Reshaping a minibinder for a DUF306 domain

The surface covered by this binder was a patch of beta strands and neighboring loops on a DUF306 domain-containing protein from Betaproteobacteria. It combined small nonpolar side chains with charged residues and an exposed stretch of backbone. The binder had 64 residues, arranged in three helices.

Target sequence: MNMPSLRTRGFLHPLIWLLPAVLSMLTACAGATSAPGGAVALVGTEWQLQSINGQPVMDRSRASLQFPESGRVAGNGSCNTFVGAVAIDNESIIFRQMASTKMACMGGASEQESRYMEALRQAQRYQVIDGQLLIHVQGMEQPLRFKKK

Starting binder: QSFKKYLKPFFDFMLKYYKKKKGKGLSEEELKELFEEVAKNFEFENDEAYEFMKEEFIEFFKNQ

Here is the predicted structure of the unmutated complex.
């Protein structure tokens, strides 16, 4: 007799219609929230390192970071000069292909240079706040902090 | 800001050897050999960094 096609089909129509609406809302939320164009242009800027993971740099530190052109980076690690490649996408910052001079550093400069260069190799994200560049590093509780030169 | 000016600290050793050794210029093969000698004074993160610097060196000195 009625193999419940009337009740089952009628009841399923409202449920099917609601599922597409929920899926559309999820898709719209994901697209709208994930597209901030808020990356700050770094090309042409020069920065002086102030602290590494909350530890102030040595007095008269030469440690620096410059972005002389798109995709390139240069600076001083504390006594040695370095150059390399940089990839910037939104708030992401990745340093690679680094080369440096190999001078013997005096005093604590060698230890500071080692910490700074290792931090650059592990960099993940950046932000610019009140004339300061913050570079967030994997495994570091506080960022590399720079002031604009 | 020219990126090339930041390469000068790396090339100062090379320039010194280049002028001392010839005075007229080096072949590309001689430049490759010179680079291998002078590159011992540098730290390279990886082979890509080494090859980039080598290419920049040859391009710089090939035109004197």
């Amino acid at each position: 007799m009625n193999m419940p096609s009337l009740r089952t089909r009628g009841f399923l129509h409202p449920l099917i219609w609601l599922l597409p609406a929920v899926l559309s809302m999820l898709t719209a939320c994901a697209g709208a929230t994930s597209a901030p164009g808020g990356a700050v242009a770094l090309v042409g800027t020069e920065w002086q390192l102030q602290s590494i993971n909350g530890q102030p740099v040595m007095d008269r530190s030469r440690a620096s970071l410059q972005f002389p052109e798109s995709g390139r980076v240069a600076g001083n690690g504390s006594c040695n000069t370095f150059v390399g490649a940089v990839a910037i996408d939104n708030e992401s910052i990745i340093f690679r292909q680094m080369a440096s001079t190999k001078m013997a550093c005096m005093g604590g400069a060698s230890e500071q240079e080692s910490r700074y260069m290792e931090a650059l190799r592990q960099a993940q994200r950046y932000q610019v706040i009140d004339g300061q560049l913050l570079i967030h590093v994997q495994g570091m509780e506080q960022p590399l902090r720079f002031k604009k030169k | 800001q020219s990126f090339k000016k930041y390469l000068k600290p790396f090339f100062d050793f090379m320039l010194k050897y280049y002028k001392k050794k010839k005075g007229k210029g080096l072949s590309e093969e001689e430049l490759k050999e010179l680079f291998e000698e002078v590159a011992k004074n540098f730290e390279f993160e990886n082979d890509e960094a080494y090859e980039f610097m080598k290419e920049e060196f040859i391009e710089f000195f090939k035109n004197q």

Every structure and binding effect described here was computed, not measured. Each design was compared with the parent sequence, the best one up to that point. Substitutions always refer to the binder, and residues numbered above 64 belong to the target.

1. Next to the parent sequence, the Q1R, K40A, E43S, E48F variant was predicted to bind worse. In the loop after helix 2, S43 kept the backbone hydrogen bond to target S100 but gave up glutamate's salt bridge with K102, a possible cost. A40 still bonded to K102 through its backbone, F48 still lay against Q97, and R1 found no lasting partner.

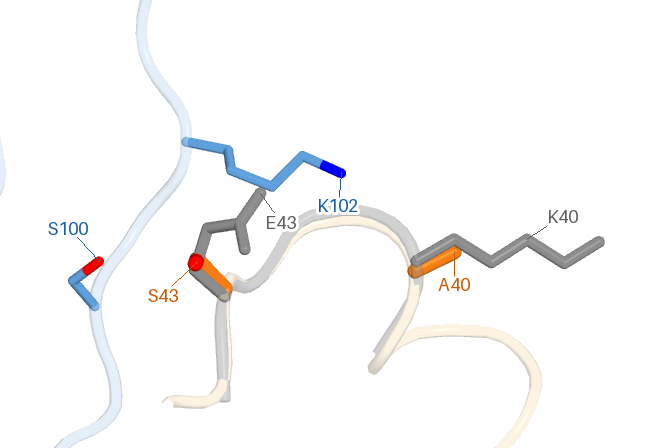
E43S and K40A beside target S100 and K102, with old side chains in gray, new ones in orange and target residues in blue. Throughout, dashed lines are the polar contacts of just the one model drawn; a bond that most other predictions lack is treated as absent in the text.

2. Against the parent sequence, Y6L, F42L, F44V and M53F were predicted to make a much poorer binder. On helix 1, Y6 had rested on target P68 and A74, whereas leucine reached Q66 and P68. In the loop, V44 only grazed the A99 that phenylalanine had covered. Shrinking these rings may have outweighed the new packing of F53 on V83 and A99.

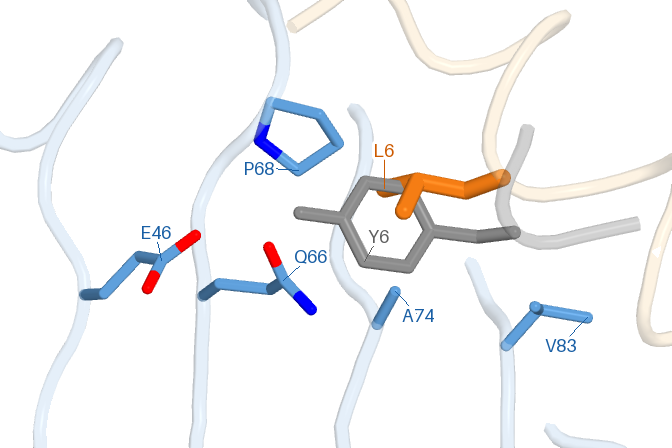
Y6L with target E46, Q66, P68, A74 and V83.

3. N41Y and E45K left the binder far weaker in the model. Loop residue E45 had leaned on target R96 and M98 and hydrogen-bonded to the backbone of Q97 and M98. Lysine kept the backbone-to-backbone bond with M98 but lay against the similarly charged R121. Y41, on helix 2, preserved the backbone bond to K102. Neither substitution could be blamed separately.

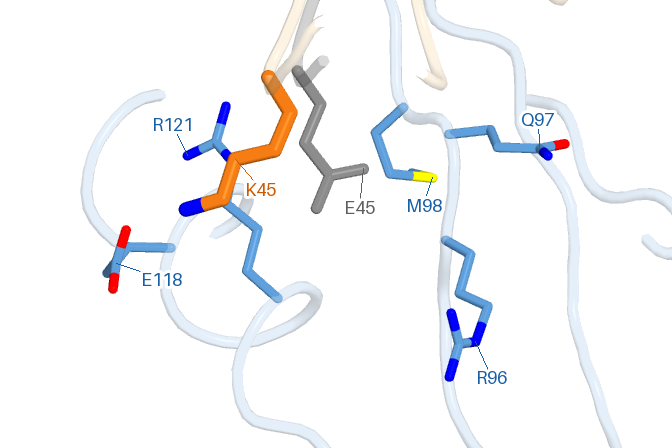
E45K with target R96, Q97, M98, E118 and R121.

4. The Q1S, F13Y, E45K variant's predicted binding fell far short of the parent's. The model could not place it reliably on the target, so there were no new contacts to interpret. In the parent, Q1 had only brushed P68 and helix 1 residue F13 had no consistent partner, leaving E45 as the only well-engaged residue replaced.

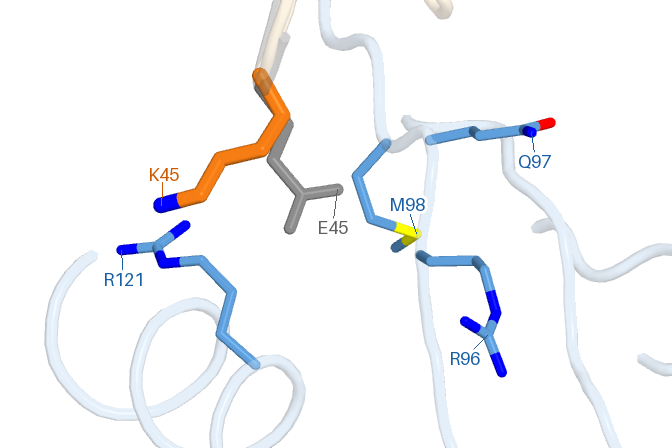
E45K with target R96, Q97, M98 and R121, the variant overlaid on the parent's pose.

5. Next to the parent sequence, the F42A, E45K variant was predicted to bind better, and it became the new parent. K45 again sat by target R121, so that like-charge pairing was evidently tolerable. Loop position 42 made only glancing contact before and after. Elsewhere, binder F13 gained T101 and F52 gained G84 and Q97, while helix 1 lost packing on T81 and L7 loosened from V83. Removing the ring at 42 may have let the binder settle differently.

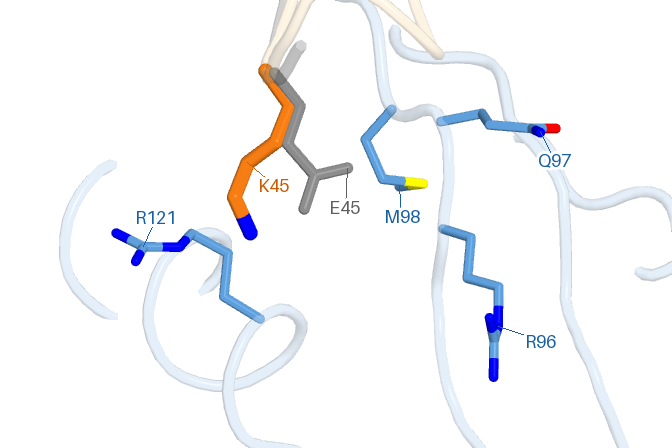
E45K with target R96, Q97, M98 and R121.

6. Against this parent, S2Y, F10M, F13L and E43F were predicted to give a far poorer binder. No dependable pose emerged. F10 had spanned target V83, A99, S100 and T101, and F13 had rested on T101 and K102. Losing both rings from helix 1 was a plausible cause, though the other substitutions could have contributed.

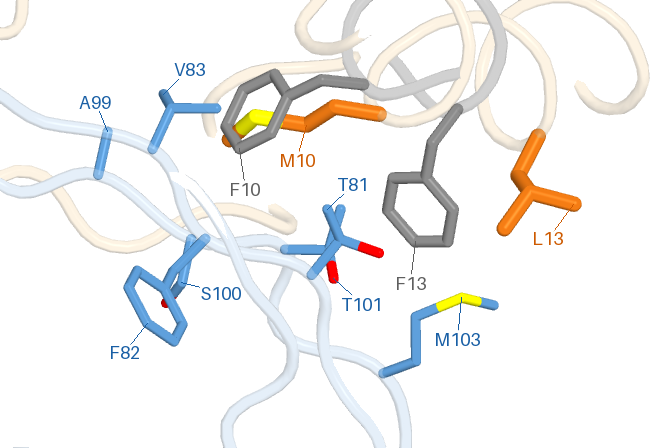
F10M and F13L with target V83, A99, S100, T101 and M103.

7. F3Y, F10M, E43R and F52L left the binder weaker by prediction. Y3 kept phenylalanine's partners, but M10 lost target A99 while picking up F82. On helix 3, L52 retained Q97 and let go of R72 and G84. R43 kept its backbone bond to S100 but brought a positive charge next to K102. Reduced aromatic coverage was one possible explanation.

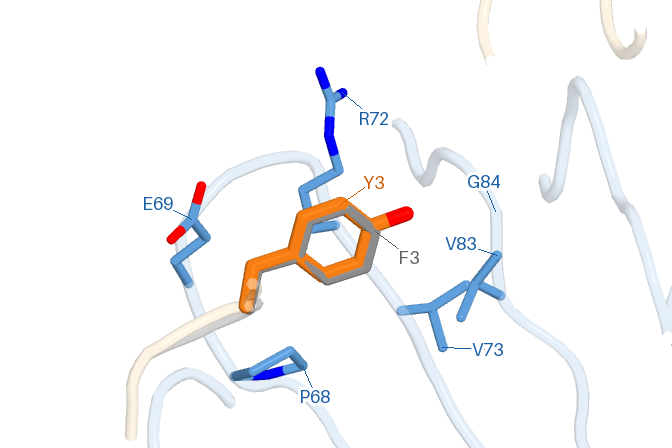
F3Y with target P68, E69, R72, V83 and neighbors.

8. The F3E, F13T, K40Q variant's computed binding roughly matched the parent's, and the parent was kept. Near the start of helix 1, F3 had nestled among target P68, E69, R72 and V83, and glutamate held none of them. A new salt bridge from binder K4 and a hydrogen bond from Y6, both to E69, may have compensated. T13 touched T101 and M103, and Q40 kept the backbone bond to K102.

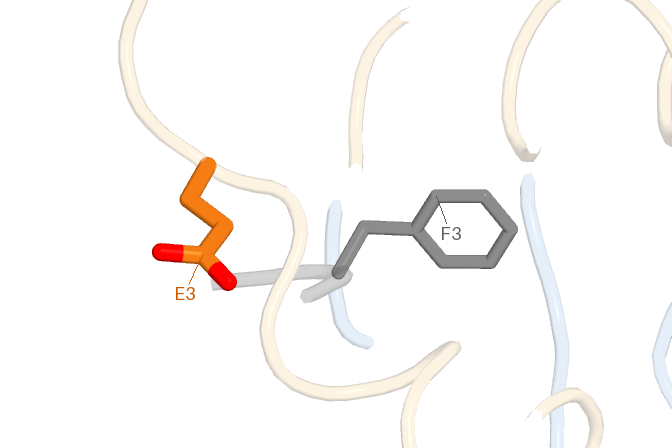
F3E, with the parent overlaid on the new pose and no target residue near enough to draw.

9. Next to the parent sequence, the L7F, E43D, F52H variant was predicted to bind far worse. Its position on the target was too uncertain to read. Histidine offered a smaller, more polar ring where F52 had lain across target R72, G84 and Q97, and phenylalanine added bulk where L7 had skimmed V83. Either might have disturbed the fit.

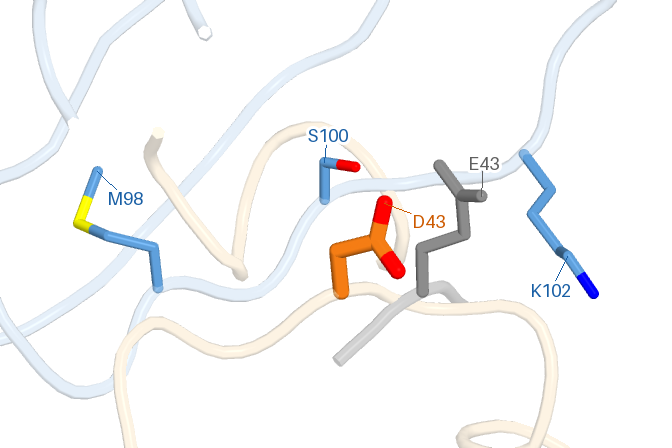
E43D with target M98, S100 and K102, the variant overlaid on the parent's pose.

10. Against the parent sequence, F13Y, E36D and F61Y were predicted to yield a better binder, and all three were carried forward. Y13 lay on target T101 and M103 and added a hydrogen bond to the backbone of K102, which phenylalanine's side chain could not supply. D36 on helix 2 and Y61 on helix 3 had no lasting target contact. That made Y13 the likeliest contributor, although it was not tested alone.

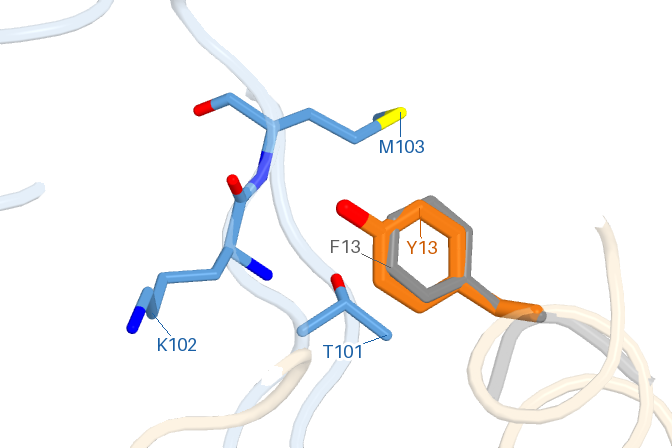
F13Y with target T101, K102 and M103.

11. F10Y and N41V left the binder much weaker in the prediction. Y10 touched the same target residues as F10, namely V83, A99, S100 and T101, while position 41 still only brushed K102. The contacts did not explain the drop. Burying a hydroxyl without a partner could have been costly, as could placing helix-disfavoring valine in helix 2.

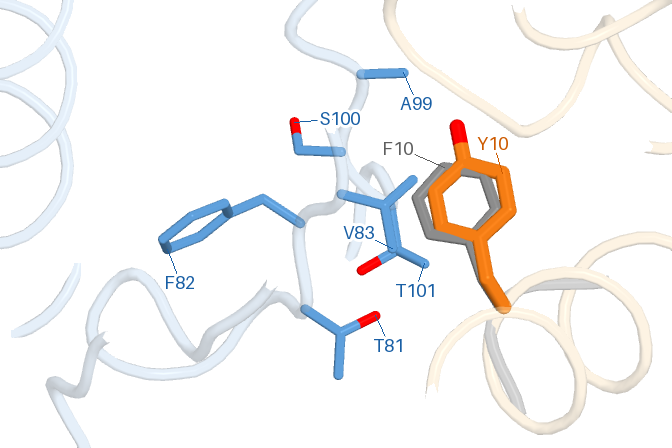
F10Y with target V83, A99, S100, T101 and neighbors.

12. The K21Y, E43D, K45L, E59D variant's modelled binding paralleled the parent's, so the parent stayed. D43 preserved both the backbone bond to target S100 and the salt bridge with K102, which E43 was making in this parent. L45 kept the backbone bond to M98 and leaned on M98 and R121. Positions 21 and 59 remained outside the interface. The loop's backbone pairing seemed able to accommodate quite different side chains.

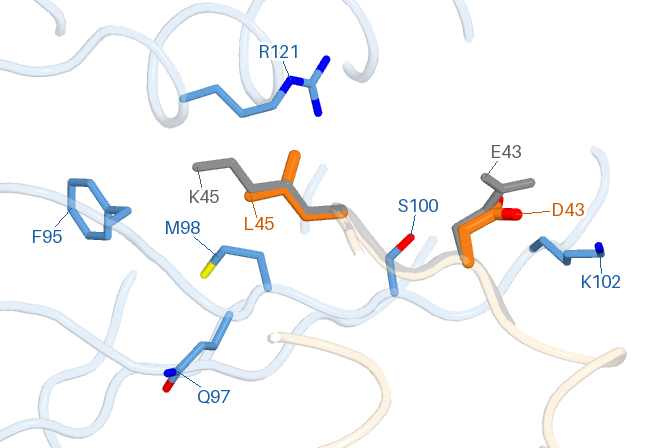
E43D and K45L with target M98, S100, K102, R121 and neighbors.

13. Next to the parent sequence, the Q1S, N46D, E48D, M53I variant was predicted to bind better, and it took over as parent. At the N terminus, S1 formed a hydrogen bond with target E69, which glutamine had only grazed. Binder D46, in the loop, made a new bond to the backbone of Q97. On helix 3, D48 settled against Q97, while I53 kept A99 but lost V83. Short polar side chains may have fitted these edges better, but the credit could not be divided.

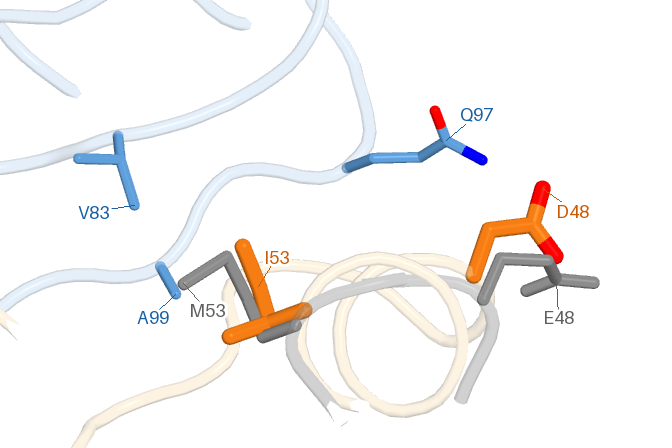
M53I and E48D with target V83, Q97 and A99.

14. Against the new parent, S2G, Y13R and D48Q were predicted to leave binding essentially unchanged, and they were not kept. R13 still lay along target T101 and M103 but lacked the hydrogen bond to K102, suggesting that this bond was dispensable here. G2 loosened from P68 and E69, and Q48 maintained the contact with Q97.

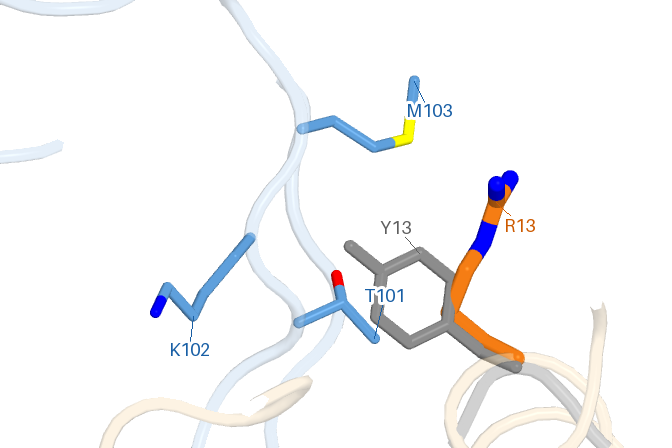
Y13R with target T101, K102 and M103.

15. Y13F and F52R left a far weaker binder according to the model, which found no convincing pose. Y13F removed the hydroxyl near target K102, but earlier parents had managed with F13. Suspicion therefore fell more on F52R, which replaced a ring covering R72, G84, A85 and Q97 with a positive charge that R72 might repel.

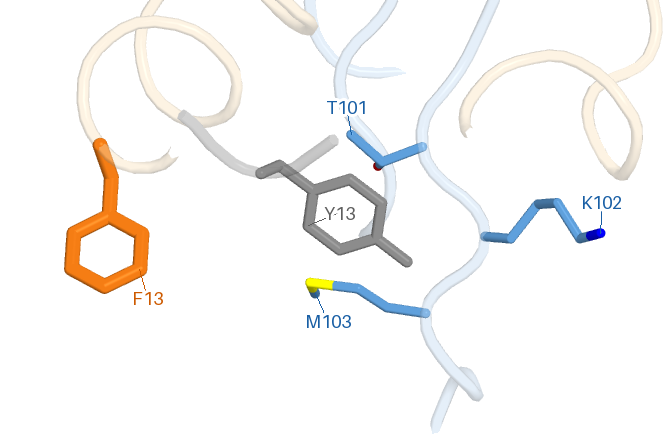
Y13F with target T101, K102 and M103, the variant overlaid on the parent's pose.

16. The S1T, K45E variant's predicted binding was about level with the parent's, which was retained. E45 restored hydrogen bonds to the target backbone at Q97 and M98 and lay against R121. However, binder D46 and D48 lost their hold on Q97, and T1 and S2 made no bonds to E69. The gains and losses appeared to cancel.

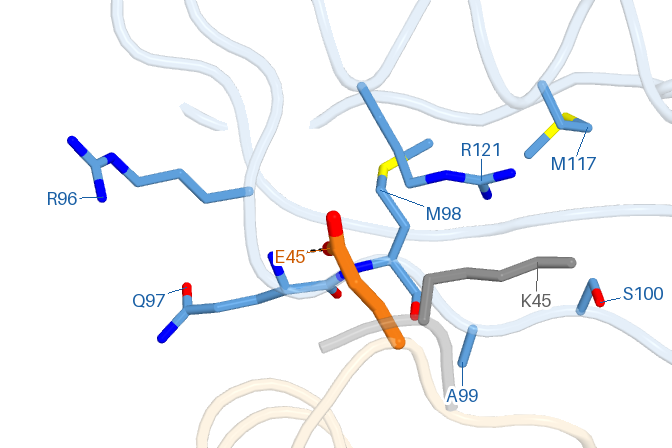
K45E with target Q97, M98, R121 and neighbors.

17. Next to the parent sequence, the Y6N, F10Y, D48N, F52W variant was predicted to bind much worse. N6 bonded to target Q66 and kept A74, but gave up tyrosine's packing on P68 and its hydrogen bond to target E46. Y10 again kept phenylalanine's partners, W52 lost A85, and N48 eased away from Q97. With three interface rings altered, no single cause stood out.

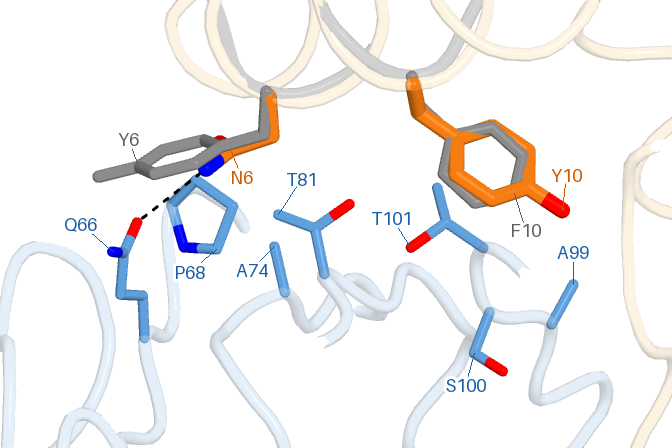
F10Y and Y6N with target Q66, P68, A74, A99, T101 and neighbors.

18. Against the parent sequence, F3W, L7I, N41D and E56R were predicted to produce a poorer binder. On helix 3, E56 had formed a salt bridge with target R72, and arginine put like charges together instead, probably at a cost. W3 lost V83, and binder S1 and S2 lost their bonds to E69. I7 stayed on V83, while D41 remained peripheral.

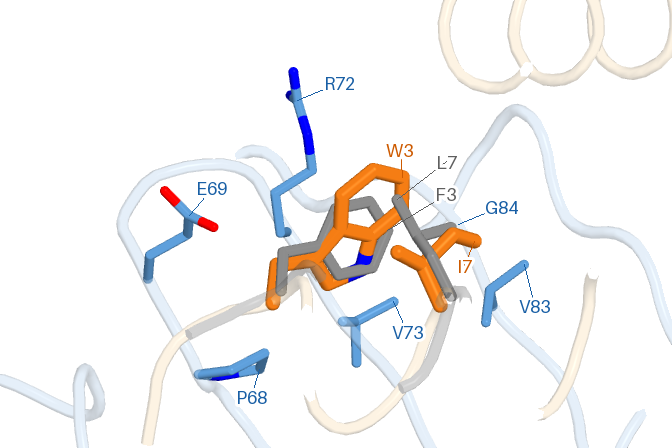
F3W and L7I with target P68, E69, R72, V83 and neighbors.

19. F3Y, D48N and A49L left the binder far weaker in the calculation. On helix 3, A49 had touched only target Q97, whereas leucine extended to M98 and A99. Binder K45 lost its backbone bond to M98, so the added bulk may have pried the loop away. Y3 also lost V83 and its backbone bond to E69, and N48 left Q97.

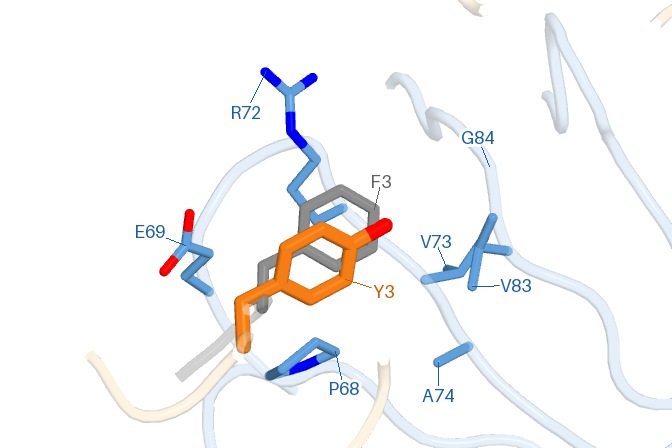
F3Y with target P68, E69, R72, V83 and neighbors.

Design 13 was the best overall, with a confidently modelled interface and far better predicted binding than the start. It carried Q1S, F13Y, E36D, F42A, E45K, N46D, E48D, M53I and F61Y.

Final binder: SSFKKYLKPFFDYMLKYYKKKKGKGLSEEELKELFDEVAKNAEFKDDDAYEFIKEEFIEFYKNQ

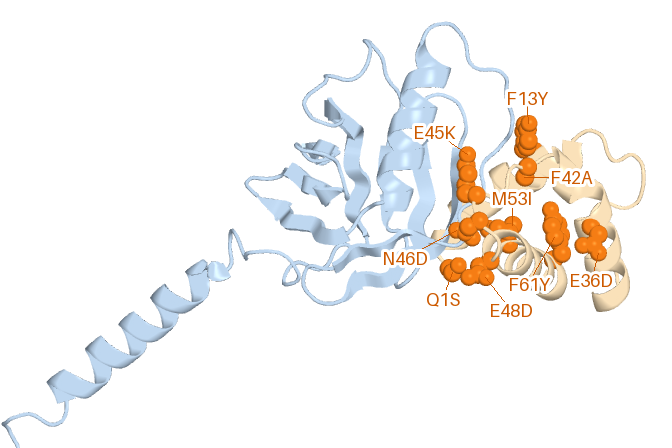
The final complex, with the target in pale blue, the binder in pale orange and side chains that differ from the start as orange spheres.

Because substitutions came in groups, the lessons for single positions remained inferences. The predictions favored aromatic rings over the target's shallow surface: binder F10 across V83 and A99 to T101, F52 across R72, G84, A85 and Q97, and Y6 on P68 and A74. Every design that replaced one of these fared worse. F3 filled the site by P68 and R72, although a design with glutamate there held level. Position 13 accepted varied side chains against T101 and M103, with tyrosine adding a backbone bond.

The models also favored a binder loop paired with the target's backbone, position 43 with S100 and position 45 with M98. An acid at 43 suited K102, while 45 accepted lysine, leucine or glutamate. The preferred design surrounded this with alanine at 42 and 49, aspartates at 46 and 48 by Q97, serine at 1 by E69, and glutamate at 56 facing R72. The changes to avoid, on these predictions, were a hydroxyl at 10, larger rings at 3, smaller side chains at 6, extra bulk at 49, and positive charge next to the target's R72.